# Mutations in a minibinder directed at thioredoxin

The target was thioredoxin from Cytophagia, possibly a single domain of the protein.

Target sequence: MTPINTTPSTVLILFYQTVGIEQCAVFEQLKAQFSNQAKFIMVEVGHNPEVANSFEINTATLPTIVEINNGKETWRHMGAFETNDMIQHLAGFHGQDMMYA

Starting binder sequence: MSRRALRRIRRMFRRLRRLLRRLRRRSRKQGKSKRYRARIRALMRKLRKLEKNIKKNPGNPEKYIRELRERIIQAIELLQED

This is the structural model for those sequences.
Amino acid sequence: MTPINTTPSTVLILFYQTVGIEQCAVFEQLKAQFSNQAKFIMVEVGHNPEVANSFEINTATLPTIVEINNGKETWRHMGAFETNDMIQHLAGFHGQDMMYA
Amino acid sequence: MSRRALRRIRRMFRRLRRLLRRLRRRSRKQGKSKRYRARIRALMRKLRKLEKNIKKNPGNPEKYIRELRERIIQAIELLQED
């Protein structure tokens, strides 16, 4: 009866460098608003090169957000991002999923 | 399955195994709980089981890449826990 393991199946991973850290604040704002719909993880590339390489991150296009659904990459955004563009993307998760059922 | 996909999978394996060994070493230095360290060991066991499955059924690279991504994400979450 308890959906204790109802963790969101969607994971958003922000890959960033220390120099571009202002985008982390936008990502944290999105996490605060959408944590019931996706898991938000931030990865500093310089400290975690093995992770960045495993997700095929190009340091020339940081910050990069990668969307993973049940282990499958479903979306990627390279470069700076705006709060409103990300809100529009996140708001479409459930609508798109229902359309493709 | 393409040989390129198999090489990618083996590279991801090696990177994840290295990350888990780093997590294990750090957990001892930082005094992490036995439960925390058991989670690392459980991931290492899952990785060994996955390696055996790939040898038995090498024809589905997307399935293995998806599982590897999930295990890498779990390892990152452990790395970032306070």
């Amino acid at each position: 009866m308890t959906p204790i393991n109802t963790t969101p199946s969607t994971v958003l991973i922000l890959f960033y460098q220390t120099v571009g850290i202002e985008q982390c604040a936008v990502f944290e704002q999105l996490k605060a608003q959408f944590s019931n719909q996706a898991k938000f993880i931030m990865v500093e590339v310089g400290h975690n090169p093995e992770v960045a390489n495993s997700f095929e991150i190009n340091t020339a296009t940081l910050p990069t957000i990668v969307e993973i659904n049940n282990g499958k990459e479903t979306w990627r955004h390279m470069g700076a991002f705006e709060t409103n563009d990300m809100i529009q993307h996140l708001a479409g998760f459930h609508g798109q999923d229902m359309m493709y059922a | 399955m393409s040989r390129r996909a198999l090489r990618r999978i083996r590279r991801m394996f090696r990177r994840l195994r290295r990350l888990l060994r780093r997590l294990r070493r750090r957990s001892r230095k930082q005094g992490k709980s036995k439960r925390y360290r058991a989670r690392i060991r459980a991931l290492m066991r899952k990785l060994r089981k996955l390696e055996k499955n790939i040898k038995k059924n090498p024809g589905n690279p997307e399935k293995y890449i998806r599982e590897l991504r999930e295990r890498i994400i779990q390892a990152i979450e452990l790395l970032q826990e306070d």

All structures and mutational effects described here were predicted by computation, and none was measured.

(1) The mutation R8H, in helix 1 of the binder, replaced an arginine that formed a salt bridge with E56 in a target loop. Predicted affinity decreased sharply, and the starting design remained the current lead. H8 still rested against E56, but the salt bridge was gone. Histidine is shorter than arginine and mostly uncharged at neutral pH, which probably made it a poor partner for the carboxylate.

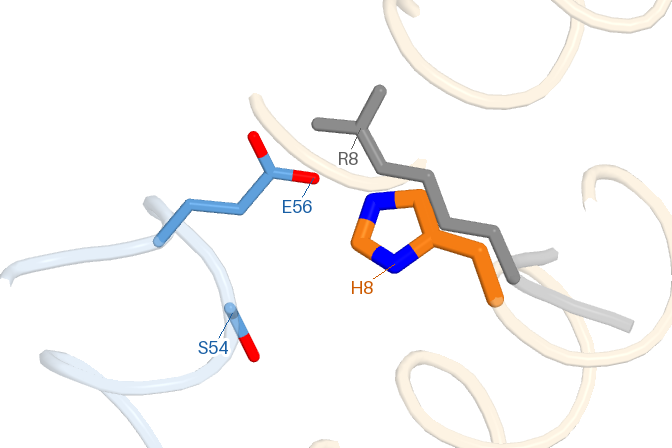
R8H beside target S54 and E56, with the old side chain in gray, the new one in orange and target residues in blue. Only one of the repeated predictions is pictured each time, with dashes for its possible hydrogen bonds; the description keeps to bonds found in a majority of the models.

(2) M12V shortened a helix 1 methionine that only grazed target S54. The mutant was a poorer predicted binder. V12 sat more firmly against S54, but binder R69 lost its hydrogen bond to the backbone of target G71. That loss may have contributed, as may the lower helix propensity of valine.

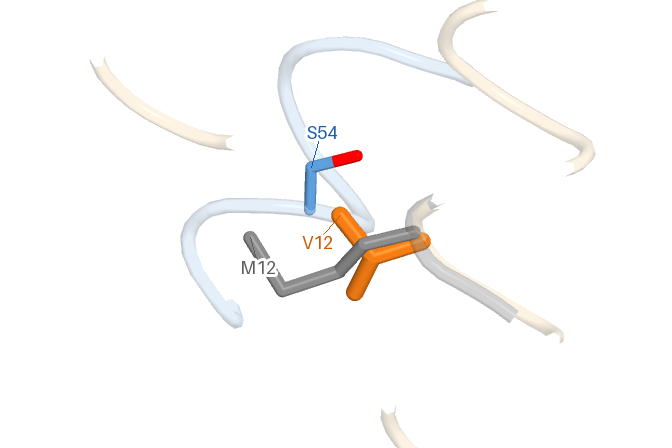
M12V and target S54.

(3) In helix 3, I73Y replaced an isoleucine that lay on a hydrophobic patch formed by target V11, I13, F55 and I68. The mutation was computed to be strongly unfavorable. The mutant could not be placed reliably on the target, so its contacts were unknown. A large ring with a polar hydroxyl may simply not have fitted this patch.

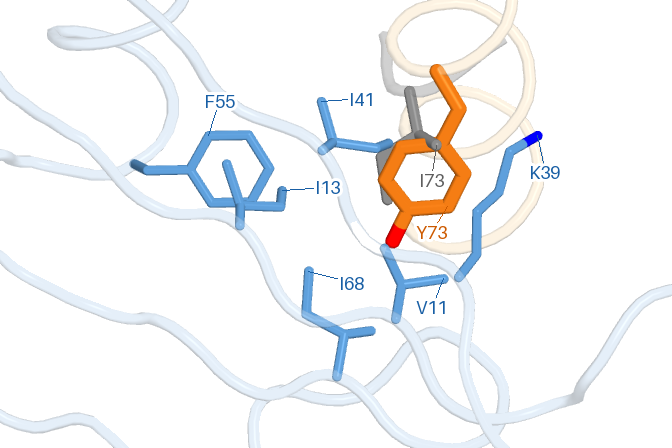
I73Y with target V11, I13, F55 and I68.

(4) R15Y introduced an aromatic ring into helix 1, where the arginine had lain against target E50 and N53. Predicted affinity was essentially unchanged, and the mutation was not kept. Y15 contacted target E50 and V51. Binder R22 and R69 lost their hydrogen bonds to target N48 and G71, respectively, while R69 gained one to the backbone of target S54 and binder R8 and M12 added packing. These gains and losses apparently balanced.

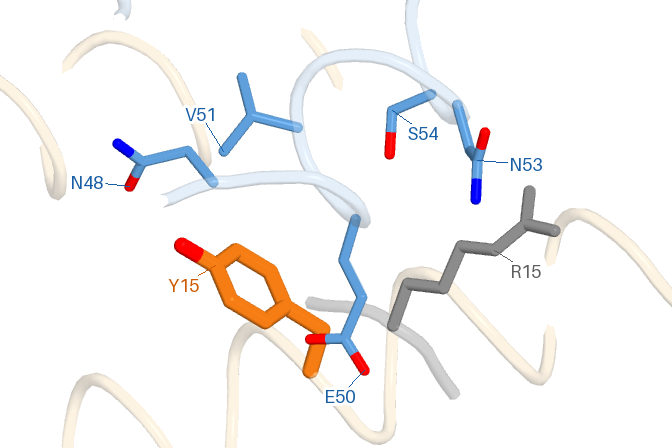
R15Y with target E50, V51 and N53.

(5) L79F enlarged a helix 3 leucine that made only glancing contact with target N48. The modelled interface deteriorated. F79 found no consistent partner on the target, so the ring offered no evident benefit, although the contacts did not explain the penalty.

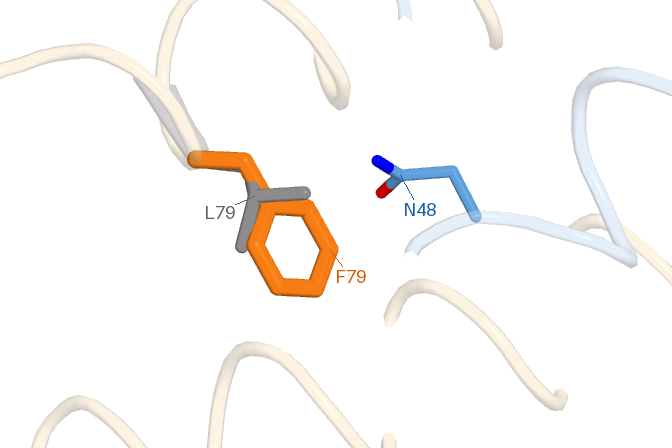
L79F and target N48.

(6) R69P replaced the helix 3 arginine that lay against target F55 and G71 and hydrogen-bonded to the G71 backbone. This mutant was a much poorer predicted binder. It sat differently on the target, with P69 against target S9. Proline cannot donate a hydrogen bond and tends to disrupt a helix, and both properties probably worked against the original arrangement.

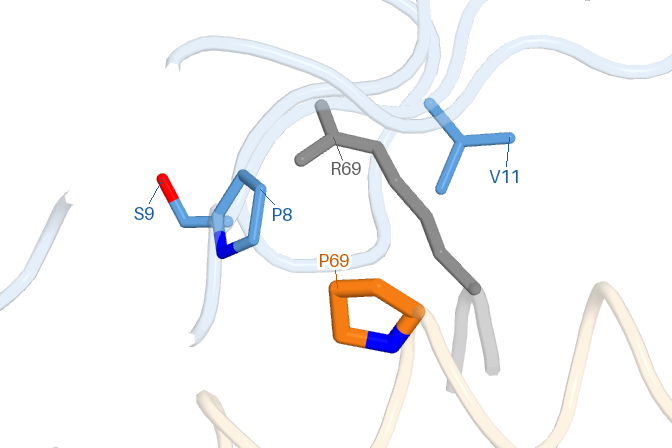
R69P near target P8, S9 and V11, with the old binder superimposed on the new pose.

(7) R66A and E70Q were made together in helix 3. Binder R66 had touched target G71 and K72, close to the positive charge of the lysine, while binder E70 had touched target N70 and G71 and hydrogen-bonded to the G71 backbone. Predicted affinity increased, and the double mutant became the current lead. A66 retained contact with G71, and Q70 kept the packing of the glutamate without its hydrogen bond. Relief of repulsion from K72 was a plausible cause, and a neutral amide may also have suited the target loop, but neither mutation was examined alone.

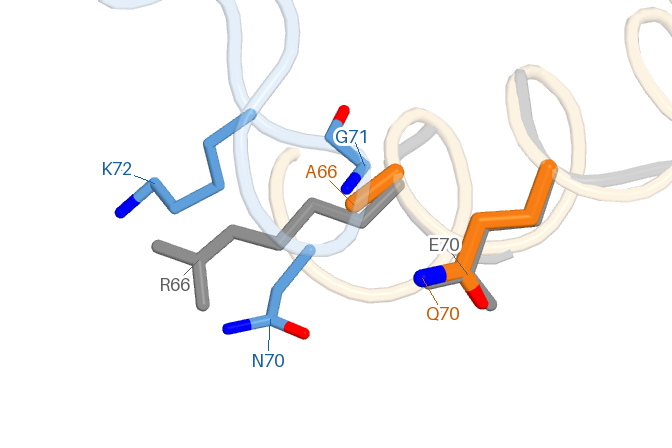
R66A and E70Q with target N70, G71 and K72.

(8) I73L and E77V were introduced into helix 3 of this new lead. I73 had occupied the target patch of V11, I13, F55 and I68, and E77 had lain against target K39 and I41, forming a salt bridge with K39. The modelled interface deteriorated markedly. L73 no longer reached I68, and V77 touched only K39, without the ion pair. Binder Q70 lost its packing, and binder R69 exchanged its backbone hydrogen bond for a salt bridge with target E73, near the like charge of target R76. The lost K39 salt bridge or the altered shape at position 73 could have been responsible, and their effects could not be separated.

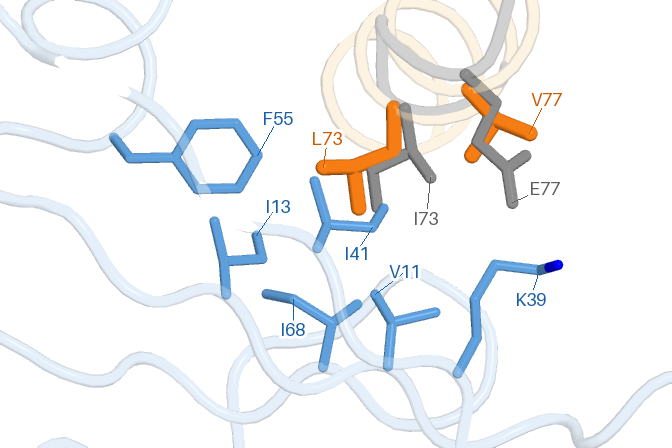
I73L and E77V with target V11, I13, K39, I41, F55 and I68.

(9) R69I put a branched hydrocarbon in place of the binder arginine that contacted target F55 and hydrogen-bonded to target G71. The mutation was computed to be unfavorable. I69 touched target F55, I68 and G71 but could not supply the hydrogen bond, and binder I73 lost contact with F55. Hydrophobic packing alone seemed an inadequate substitute for the long stem and polar tip of arginine.

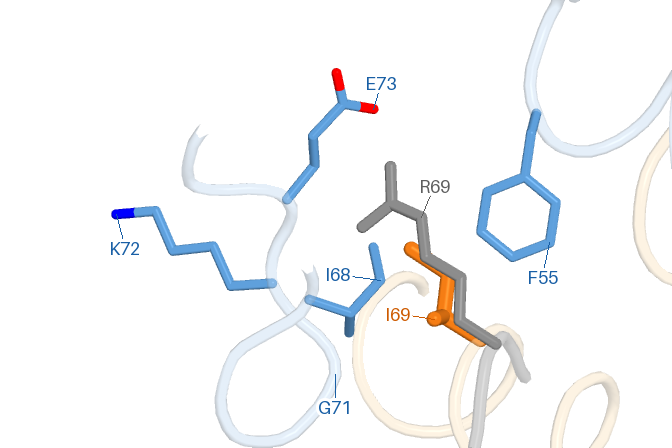
R69I with target F55, I68 and G71.

(10) I72R placed a charge in helix 3, where the isoleucine of the current lead rested on target V51 and F55. Predicted affinity decreased steeply. No dependable model of the complex emerged, so new contacts could not be assigned. Burying a charged group against these nonpolar side chains would be expected to carry a high desolvation cost.

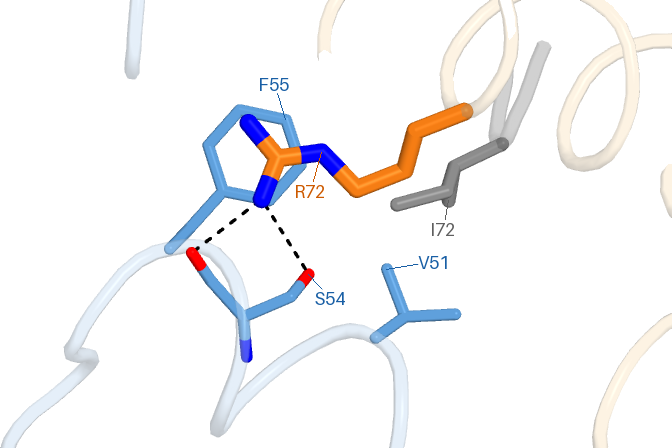
I72R with target V51, S54 and F55.

(11) A66P replaced the helix 3 alanine that touched target G71. The mutant was a poorer predicted binder than the current lead. P66 contacted target G71 and K72, while binder R69 gave up its hydrogen bond to G71 for one to the backbone of target S54 and a salt bridge with target E73. Proline may have distorted the helix enough to redirect the arginine one turn away.

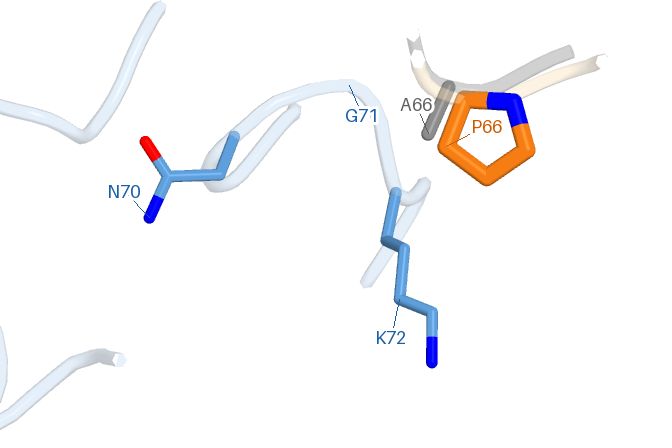
A66P with target N70, G71 and K72.

(12) Q70W substituted tryptophan for the binder glutamine lying against target N70 and G71. Predicted affinity decreased. W70 preserved that packing and also reached target S9 and V11, so the contacts alone did not account for the result. The bulky, rigid indole may have been awkward to accommodate beside the polar loop.

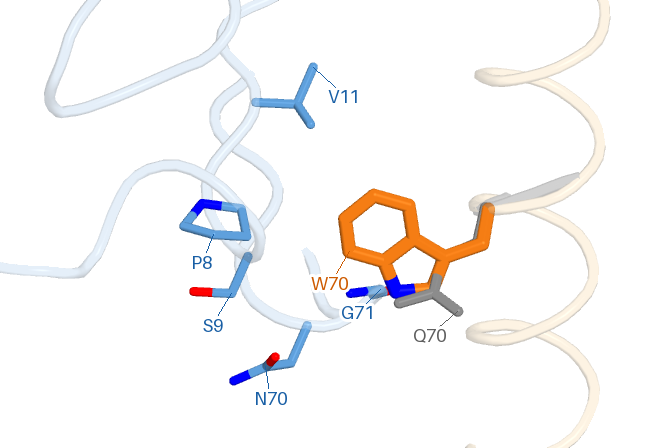
Q70W with target S9, V11, N70 and G71.

(13) R15N put a short amide in helix 1, in place of the arginine that leaned on target E50 and N53. The modelled interface improved, and this mutant, which also carried R66A and E70Q, became the current lead. N15 stayed against E50 and formed hydrogen bonds with the E50 backbone and with target N53 and S54. Binder R11 also gained packing and a hydrogen bond with N53. Asparagine both donates and accepts hydrogen bonds at short range, which probably suited this target helix in a way that arginine and tyrosine had not.

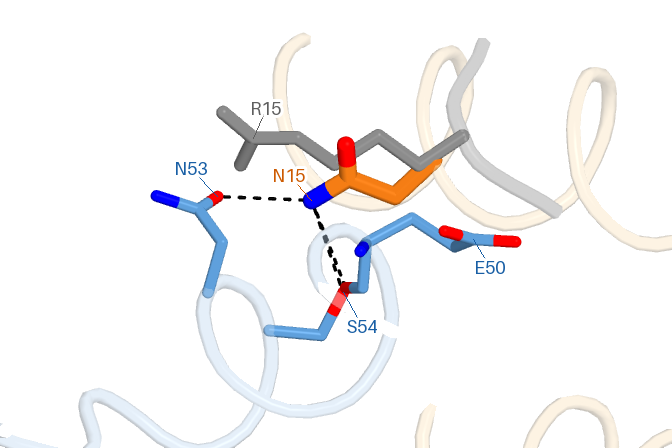
R15N with target E50, N53 and S54.

(14) R22K in helix 1 was combined with I76V in helix 3. In the current lead, R22 hydrogen-bonded to target N48 and the backbone of target H47 and formed a salt bridge with target E50, while I76 touched target V43 and V51. The pair was computed to be about neutral and was not retained. K22 only brushed the former partners of the arginine, V76 kept only V51, and binder R69 lost its packing against target G71. New contact between binder R18 and E50 may have compensated in part, but the contacts did not fully explain this tolerance.

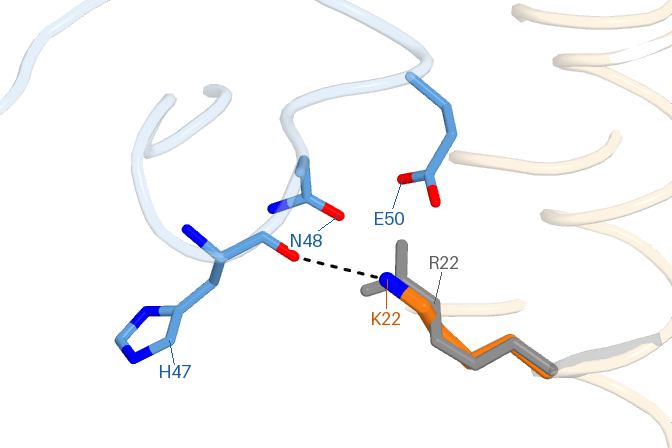
R22K with target H47, N48 and E50.

(15) Q70R lengthened the binder side chain next to target N70 and G71 and gave it a positive charge. The mutant was a comparable predicted binder, and the current lead kept its glutamine. R70 lay against N70 and hydrogen-bonded to its backbone, but no longer contacted G71. The exchange appeared even, suggesting that the loop could accept different flexible, polar side chains.

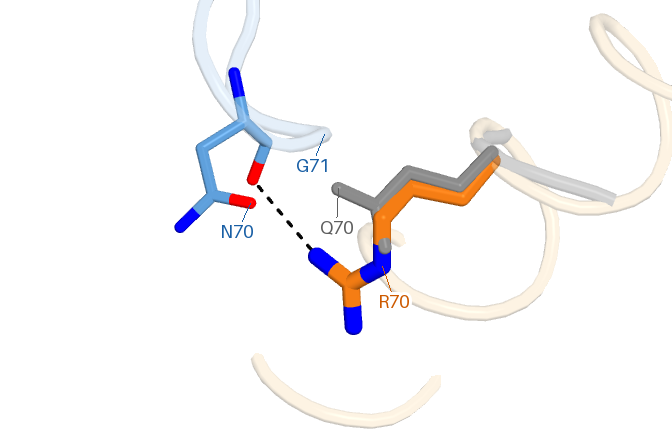
Q70R with target N70 and G71.

(16) R69W put an indole in place of the helix 3 arginine that spanned target F55 and G71 and bonded to the G71 backbone. The mutation was computed to be highly unfavorable. W69 touched the same residues without the hydrogen bond. In helix 1, binder R8 lost its salt bridge with target E56, and binder R11 and N15 lost their hydrogen bonds to target N53 and the E50 backbone, respectively. The ring may have displaced the binder, which would explain why it cost more than isoleucine had.

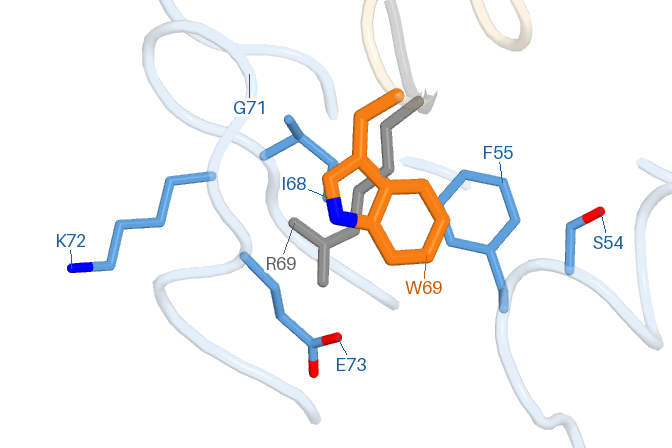
R69W with target S54, F55, I68 and G71.

(17) I73V removed one carbon from the binder isoleucine seated on target V11, I13, F55 and I68. Predicted affinity stayed about the same, and the mutation was not adopted. V73 retained contact only with V11. Full coverage of the patch therefore seemed dispensable when the side chain stayed compact, nonpolar and β-branched, and loss of the I68 contact alone was unlikely to explain mutant 8.

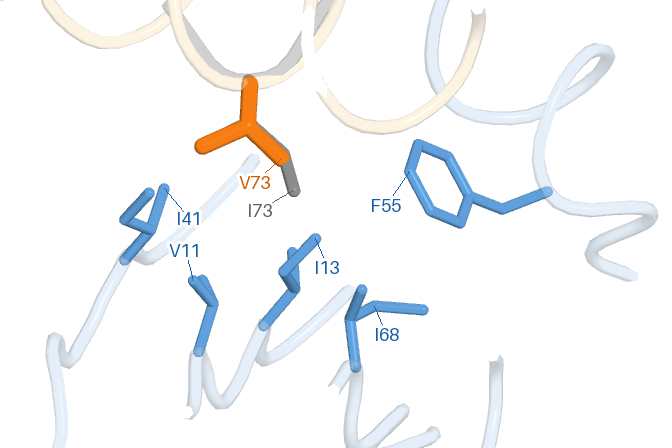
I73V with target V11, I13, F55 and I68.

The best design overall was mutant 13, carrying R15N, R66A and E70Q. It was a much better predicted binder than the starting design, and its interface was modelled with confidence.

Final binder sequence: MSRRALRRIRRMFRNLRRLLRRLRRRSRKQGKSKRYRARIRALMRKLRKLEKNIKKNPGNPEKYIAELRQRIIQAIELLQED

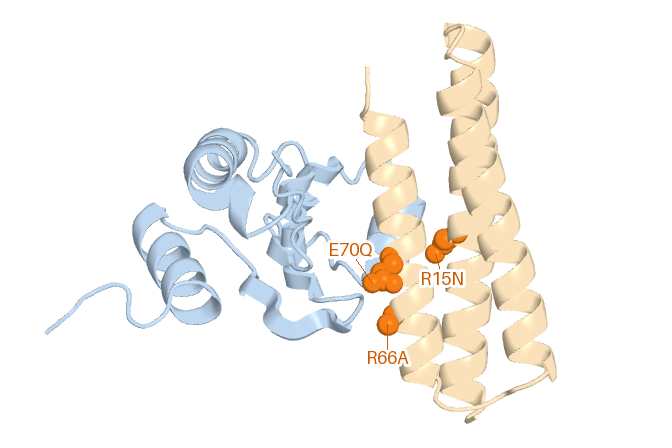
The final complex, with the target in pale blue, the binder in pale orange and the side chains that differ from the start as orange spheres.

The predictions favored a binder that laid compact aliphatic side chains from helix 3, at positions 72, 73 and 76, on the nonpolar target surface of V11, I13, V43, V51, F55 and I68. Isoleucine served at each, and valine was tolerated at 73 and, alongside R22K, at 76. Beside the target loop at N70 and G71, arginine at binder position 69 was preferred to every replacement tried, and alanine at 66 with glutamine at 70 was preferred to the original charged pair. Arginine was also acceptable at 70. Farther along the helix, binder E77 paired with target K39 and binder Q80 bonded to the backbone of target M42, although neither contribution was isolated.

On helix 1, the models favored polar partners: arginine at position 8 for target E56, and a short amide at 15 for target E50, N53 and S54, supported by binder R11. They argued against a positive charge at binder position 72, proline at 66 or 69, valine at 12, and aromatic rings at 69, 70, 73 or 79. Predicted affinity for this target rose with smaller or neutral side chains matched to the polar border of the site, and never with the bulkier ones tried.